Engineer: The target is the ribosomal silencing factor RsfS from a Flavobacteriales bacterium, and the binder is a 72-residue minibinder.

Target sequence: MKINKVLKTSEILSSIIIKGMQEVKAKEIVSLDLRNIEVSICDFFIVCHSTSNTHSSAIAESVIEETLLSFKEKPWQKEGLTNGDWILLDYGNVVVHIFQKEIRDYYKIEKLWGDANIEVIKETG

Starting binder: LEGLSPKQAIHYLGSIGMNPNISEEERKELVKLTEEALKEYEKIIAEETDKDLKAFRKSRLKQYKAVLEKIK

In silico complex, binder last:
């Protein structure tokens, strides 16, 4: 029962985060499932990129609003909002990474997790 | 790693540490950089006055110290 509760909570939060990203047309949304990794920091990384500093901020604001309204969750930690190159929203069991495209290509954070299950979220917008 | 805040650095370095394909020389450098990032994160914890946020960050610190032990 406790494992099922944790899976539902972080899976639901991830879905809400993705919806917030989609609302403002975040690019190449990817979900990394880290739950099967021995030394795990959280359940999911949700990664996307933006086309500009302003777009990065809009994505972050949409995610925060959606999670507050739909799940009553706020991120515990935020970083990178000033310049928008890499915005980090840390909800505890889910961590959101919003990069500008060039910065995403430089760090390649989703490729570093070789054992993670990766889901690419198709954008319709 | 220059230009990253301690919050960003611990997530990036932790991700590299979980990558099974790093060389031993990369691992030694990663250990050094991770130790430095953790010291900077400890300063953020020490400066934090919100008890709940401080506890959250202490939990994050513990998690990343466990990553450091795996890297060593």
């Amino acid at each position: 029962m406790k494992i099922n509760k944790v899976l539902k909570t972080s899976e639901i939060l991830s879905s809400i985060i993705i919806k917030g990203m989609q609302e403002v047309k975040a690019k190449e949304i990817v979900s990394l499932d880290l739950r099967n990794i021995e030394v795990s920091i959280c359940d999911f990384f949700i990664v996307c990129h933006s086309t500009s500093n302003t777009h990065s901020s809009a994505i972050a604001e949409s995610v925060i609003e959606e999670t507050l309204l739909s799940f009553k969750e706020k991120p515990w930690q935020k970083e990178g909002l000033t310049n928008g190159d890499w915005i980090l929203l840390d909800y505890g069991n889910v961590v959101v990474h919003i990069f500008q495209k060039e910065i995403r290509d430089y760090y390649k954070i989703e490729k570093l997790w070789g054992d993670a299950n990766i889901e690419v979220i198709k954008e319709t917008g | 790693l220059e230009g990253l805040s301690p919050k960003q650095a611990i997530h990036y370095l932790g991700s590299i540490g979980m990558n099974p394909n790093i060389s031993e020389e990369e691992r030694k450098e990663l250990v050094k950089l991770t130790e430095e990032a953790l010291k900077e994160y400890e300063k953020i914890i020490a400066e934090e006055t919100d008890k709940d946020l401080k506890a959250f960050r202490k939990s994050r610190l513990k998690q990343y110290k466990a990553v450091l032990e795996k890297i060593k």

Where does the binder sit?

Analyst: It covers target strands bearing Trp76, Gln77, Glu79, Trp86, Leu88 and Asp90, a loop around Ile41, and a patch including Tyr107, Ile109, Leu112 and Trp113. Binder helices 1 and 3 make most of the contacts. All structures and binding effects here are computed, not measured.

Engineer: Call the best design so far the reference, and compare each mutant with it. What does leucine in place of Gly14 do in binder helix 1?

Analyst: It is predicted to be very helpful, and this mutant becomes the reference. Glycine grazes target Trp113, while leucine grazes target Ile41. Binder Ser5 and Lys7 also rearrange, forming hydrogen bonds to target Glu79 and Gln77, respectively. Leucine's own contact hardly explains the gain; replacing flexible glycine may steady the helix.

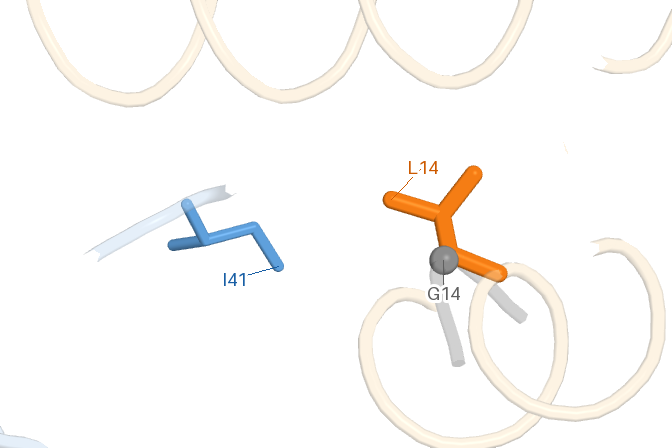
Leucine (orange) in place of Gly14 (gray), with target Ile41 in blue. These views use one predicted model apiece and draw its polar contacts as dashes; the text goes by what most predictions agree on, which may be fewer bonds.

Engineer: What about proline in place of Glu2, in the opening loop, with glutamine in place of Ile16, in helix 1?

Analyst: The pair is predicted to be helpful, and both carry forward. Position 2 has no stable target contact either way. Glutamine rests against target Leu112, which isoleucine only brushes, and binder Asn19 joins it there. Better coverage of Leu112 may contribute, but neither substitution can be credited alone.

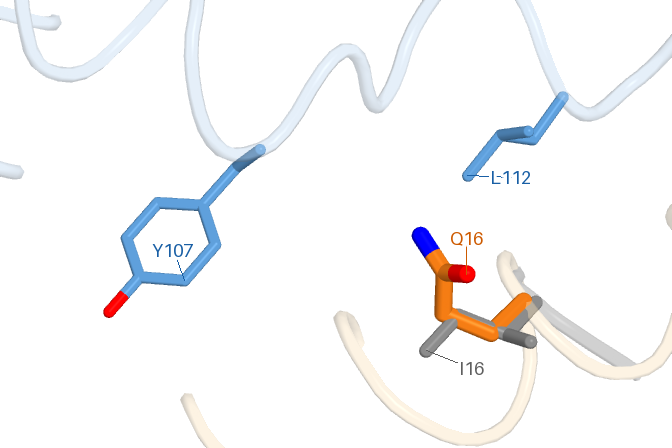
Glutamine in place of Ile16, with target Tyr107 and Leu112.

Engineer: And phenylalanine in place of Lys70, in helix 3?

Analyst: That is predicted to be harmless but no improvement, so the reference stands. Lysine already lies against target Val39, and the ring adds contact with Glu38 to no evident benefit.

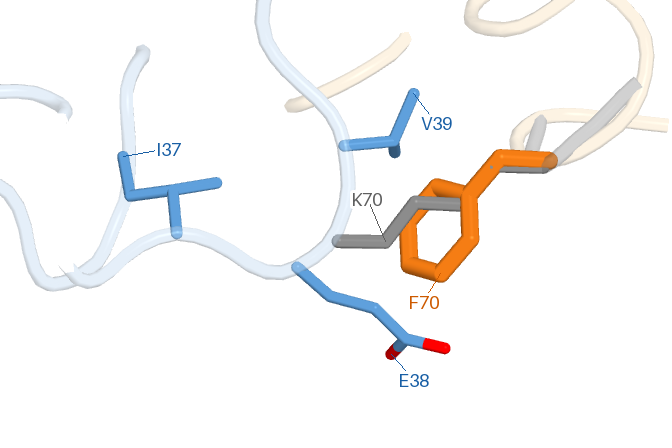
Phenylalanine in place of Lys70, with target Ile37, Glu38 and Val39.

Engineer: How does methionine in place of Gln8 fare, in helix 1?

Analyst: It is predicted to be neutral and is not kept. Methionine retains contact with target Glu79 and Trp86 and adds Gly80, but loses glutamine's hydrogen bond to the Trp86 backbone. The extra packing may offset that loss.

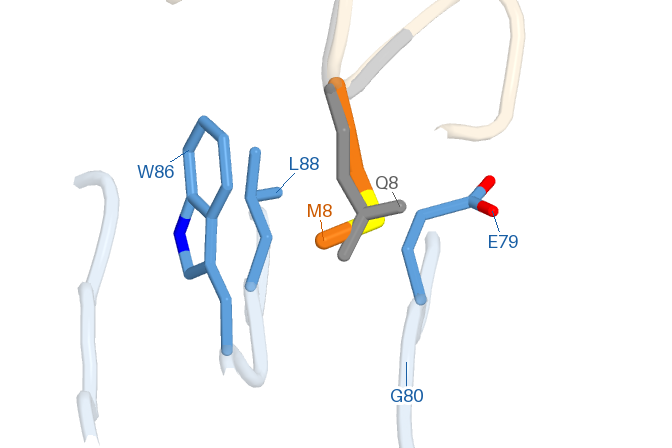
Methionine in place of Gln8, with target Glu79, Gly80 and Trp86.

Engineer: Serine in place of Ala66, in helix 3?

Analyst: The prediction is harmless, without gain, so alanine stays. Both residues only skim target Val39, and the hydroxyl finds no target partner.

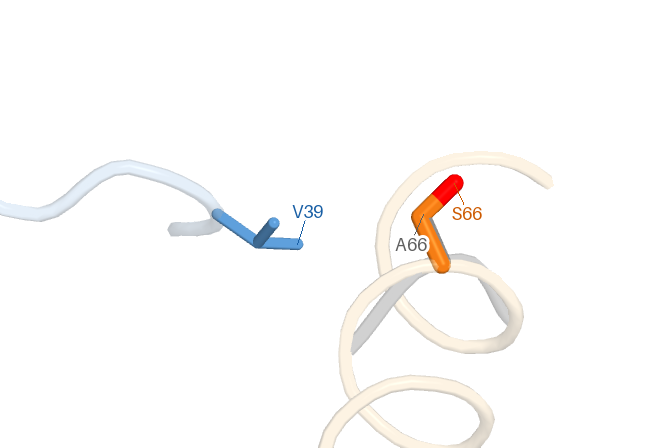
Serine in place of Ala66, with target Val39.

Engineer: What about tyrosine in place of Arg60, in the same helix?

Analyst: This is predicted to be very harmful, and arginine stays. Arginine forms a salt bridge with target Asp90 and hydrogen bonds to the backbones of Ile41 and Gly92. Tyrosine touches all three and hydrogen-bonds to Asp90 and Gly92, but loses the charge pairing and the Ile41 bond. Binder Tyr64 and Lys70 also lose their hold on the target loop, though Leu14 and Gln63 gain contacts there. The site probably favors arginine's positive charge and multiple hydrogen-bond donors.

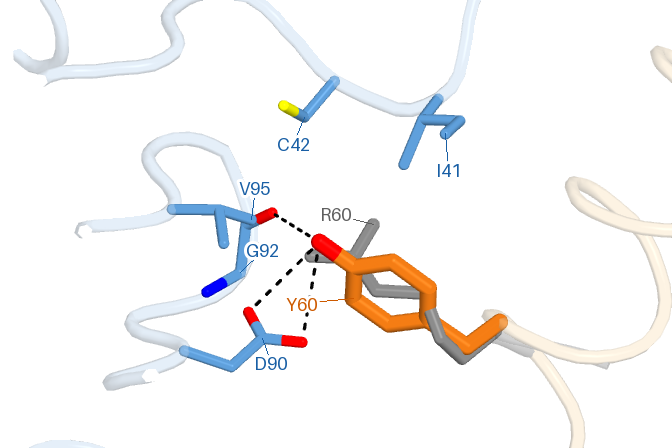
Tyrosine in place of Arg60, with target Ile41, Asp90 and Gly92.

Engineer: And methionine in place of Ser15, in helix 1?

Analyst: The substitution is predicted to be strongly harmful and is dropped. Serine nestles against target Ile109, Leu112 and Trp113, hydrogen-bonding to the last. Methionine reaches target Phe45 and Trp86 but gives up that bond and Leu112, while binder Leu4 leaves target Tyr107. The longer chain may shift the helix from its seat.

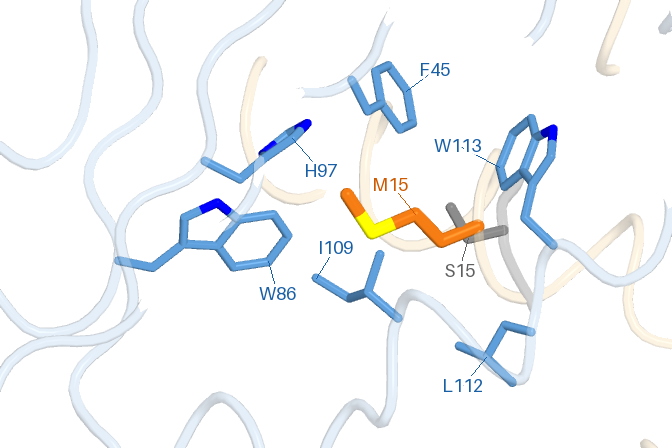
Methionine in place of Ser15, with target Phe45, Trp86, Ile109, Leu112 and Trp113.

Engineer: What does valine in place of Lys7 do, earlier in that helix?

Analyst: It is predicted to be helpful and joins the reference. Valine keeps lysine's contacts with target Glu79 and Leu88 while surrendering a hydrogen bond to Gln77 and a salt bridge with Asp90. Target Gln77 gains packing from binder Tyr41 and a hydrogen bond from binder Arg57. A compact hydrophobic group plausibly suits Leu88 and leaves Gln77 to other partners.

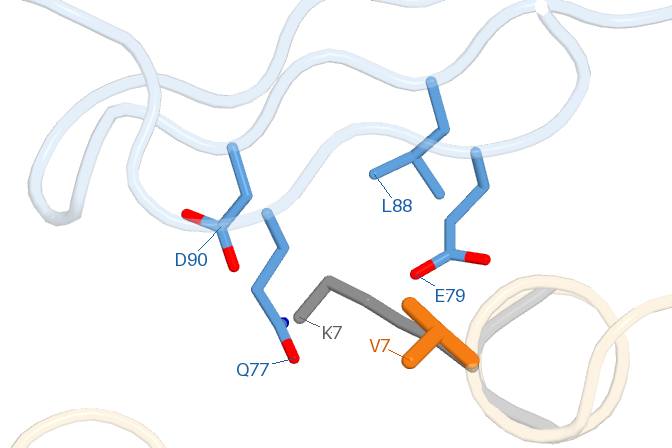
Valine in place of Lys7, with target Gln77, Glu79, Leu88 and Asp90.

Engineer: Phenylalanine in place of Leu33, in helix 2?

Analyst: No real change is predicted, so leucine remains. Neither side chain makes lasting contact with the target.

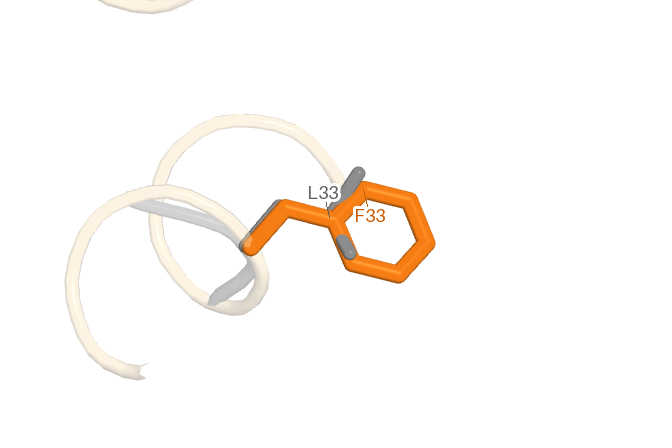
Phenylalanine in place of Leu33, with no target residue near enough to show.

Engineer: How about phenylalanine in place of Ser15 together with alanine in place of Met18, both in helix 1?

Analyst: Together they are predicted to be harmful, and neither is kept. The ring reaches target Phe45 and His97 but loses Leu112 and the Trp113 hydrogen bond. Alanine gives up methionine's packing against Trp113 and merely brushes Leu112. Crowding at 15 would fit the earlier methionine mutant, but the shorter side chain at 18 could also contribute.

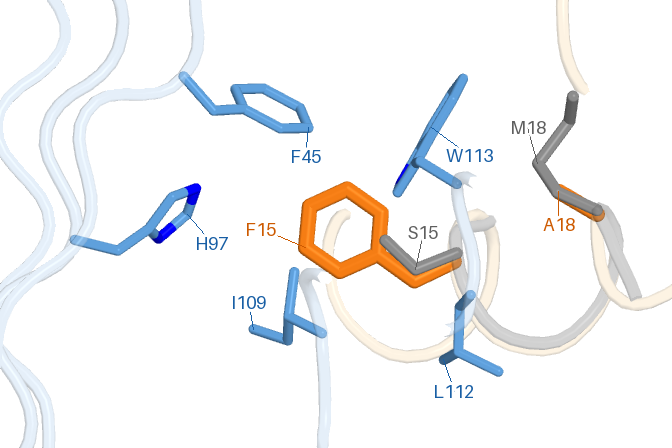
Phenylalanine in place of Ser15 and alanine in place of Met18, with target Phe45, His97, Leu112 and Trp113.

Engineer: And isoleucine in place of Phe56, in helix 3?

Analyst: This mutant is predicted to be harmful, so the reference holds. Phenylalanine spans target Trp76, Gln77, Asp90 and Gly92, whereas isoleucine reaches only Trp76. Binder Tyr41 also loses target Gln77, and binder Asp52 loses Trp76. A smaller, branched group apparently cannot cover this surface as a flat ring does.

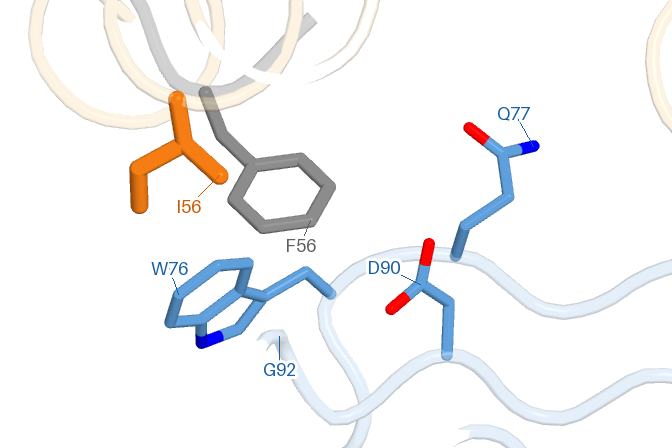
Isoleucine in place of Phe56, with target Trp76, Gln77, Asp90 and Gly92.

Engineer: What about serine in place of Val7, with isoleucine in place of Leu33?

Analyst: The combination is predicted to be harmful and is set aside. Serine hydrogen-bonds to target Gln77 but loses Leu88, which binder Gln8 now touches. Position 33 still has no stable target contact. Losing valine's hydrophobic packing is a plausible cause, though an effect of isoleucine on the binder's fold cannot be excluded.

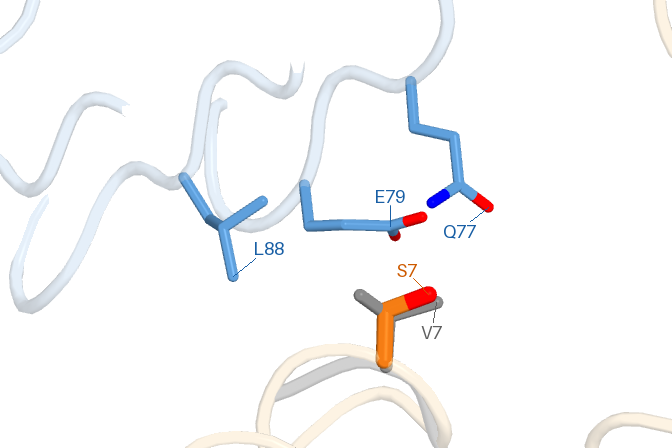
Serine in place of Val7, with target Gln77, Glu79 and Leu88.

Engineer: Tyrosine in place of Phe56?

Analyst: It is predicted to be harmless, with no advantage, so phenylalanine stays. Tyrosine covers the same target residues and adds hydrogen bonds to Asp90 and the Gly92 backbone, while binder Arg60 loses its packing against Gly92. Alongside the isoleucine mutant, this suggests that the ring's coverage is what matters.

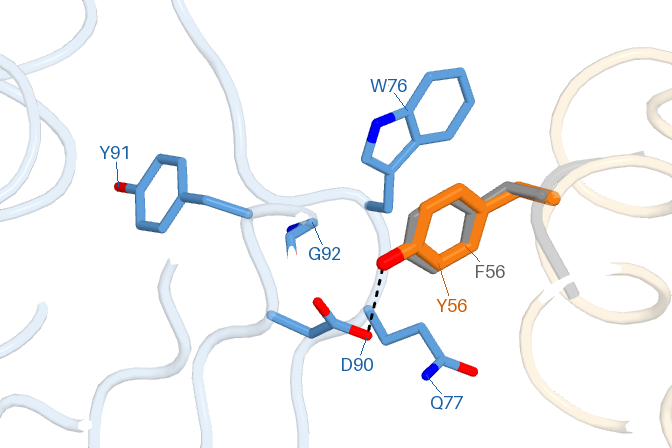
Tyrosine in place of Phe56, with target Trp76, Gln77, Asp90 and Gly92.

Engineer: How does histidine in place of Leu4 fare, in the opening loop?

Analyst: The predicted effect is neutral, and leucine is retained. Both lie against target Trp86 and Tyr107. Histidine adds a hydrogen bond to Tyr107, but binder Ser15 loses contact with target Leu112, so the changes may cancel.

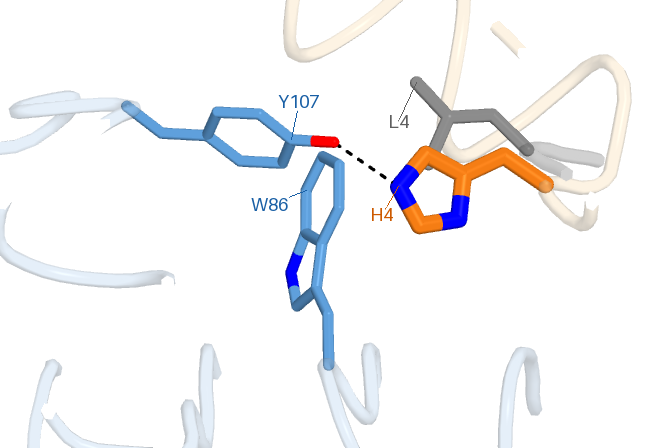
Histidine in place of Leu4, with target Trp86 and Tyr107.

Engineer: Lysine in place of Gln63, in helix 3?

Analyst: That is predicted to make little difference and is not adopted. Lysine sits more fully against target Ile41, and binder His11 and Arg60 gain contact there too, without evident benefit.

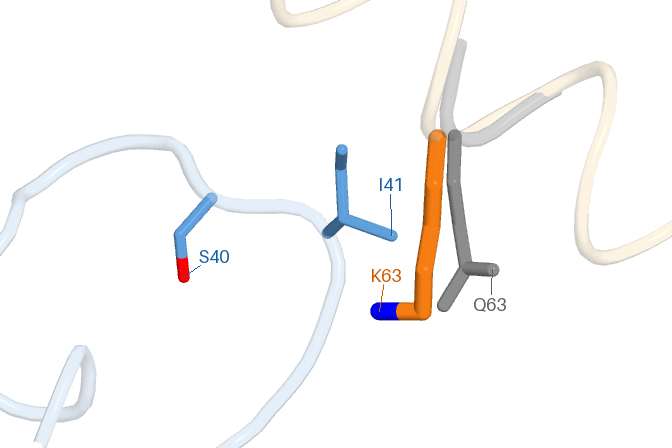
Lysine in place of Gln63, with target Ser40 and Ile41.

Engineer: And leucine in place of both Val67 and Lys70, further along that helix?

Analyst: The pair is predicted to be harmless but no better, leaving the reference unchanged. Both positions still touch target Val39, while 67 loses target Ser40. This end of the helix seems tolerant.

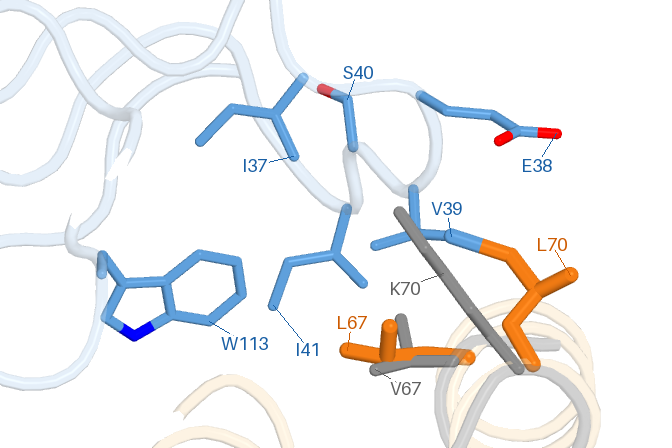
Leucine in place of Val67 and Lys70, with target Glu38, Val39, Ser40 and Ile41.

Engineer: What does proline in place of Ser15 do?

Analyst: It is predicted to be harmless, with no gain, so serine stays. Proline keeps contact with target Leu112 and Trp113 but loses Ile109 and the hydrogen bond, while binder His11 and Tyr12 pick up target Phe45 and Leu112, respectively. Given the methionine and phenylalanine mutants, small size probably matters more here than that bond.

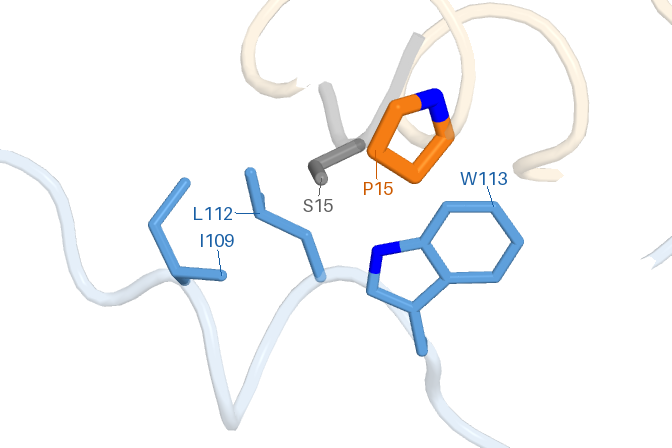
Proline in place of Ser15, with target Ile109, Leu112 and Trp113.

Engineer: Which design is best overall?

Analyst: The one with proline in place of Glu2, valine in place of Lys7, leucine in place of Gly14 and glutamine in place of Ile16. Its predicted binding is far better than the starting design's, and its interface is modelled with confidence.

Final binder: LPGLSPVQAIHYLLSQGMNPNISEEERKELVKLTEEALKEYEKIIAEETDKDLKAFRKSRLKQYKAVLEKIK

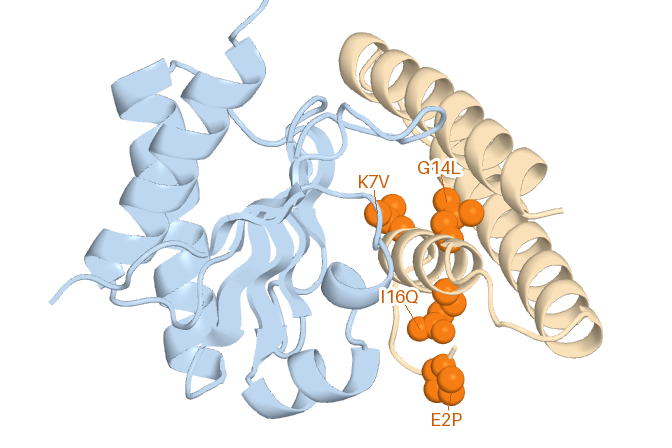
The final complex, with the target pale blue, the binder pale orange and the substituted side chains as orange spheres.

Engineer: So what does this target want from a binder?

Analyst: On binder helix 3, the predictions favor arginine at 60, linking target Asp90 with nearby backbone, and an aromatic ring at 56 across target Trp76 and Gln77. On helix 1, they favor a compact hydrophobic residue at 7 against target Leu88, leucine over glycine at 14, and a small residue at 15 beside target Trp113. Binder Pro2 and Gln16 are supported only as a pair.

Binder positions 4, 8, 33, 63, 66, 67 and 70 tolerate some change without improving. The predictions argue against bulk at 15, losing the ring at 56 or trading arginine for tyrosine at 60, and less certainly against serine at 7. Extra contacts or hydrogen bonds alone do not reliably improve predicted binding.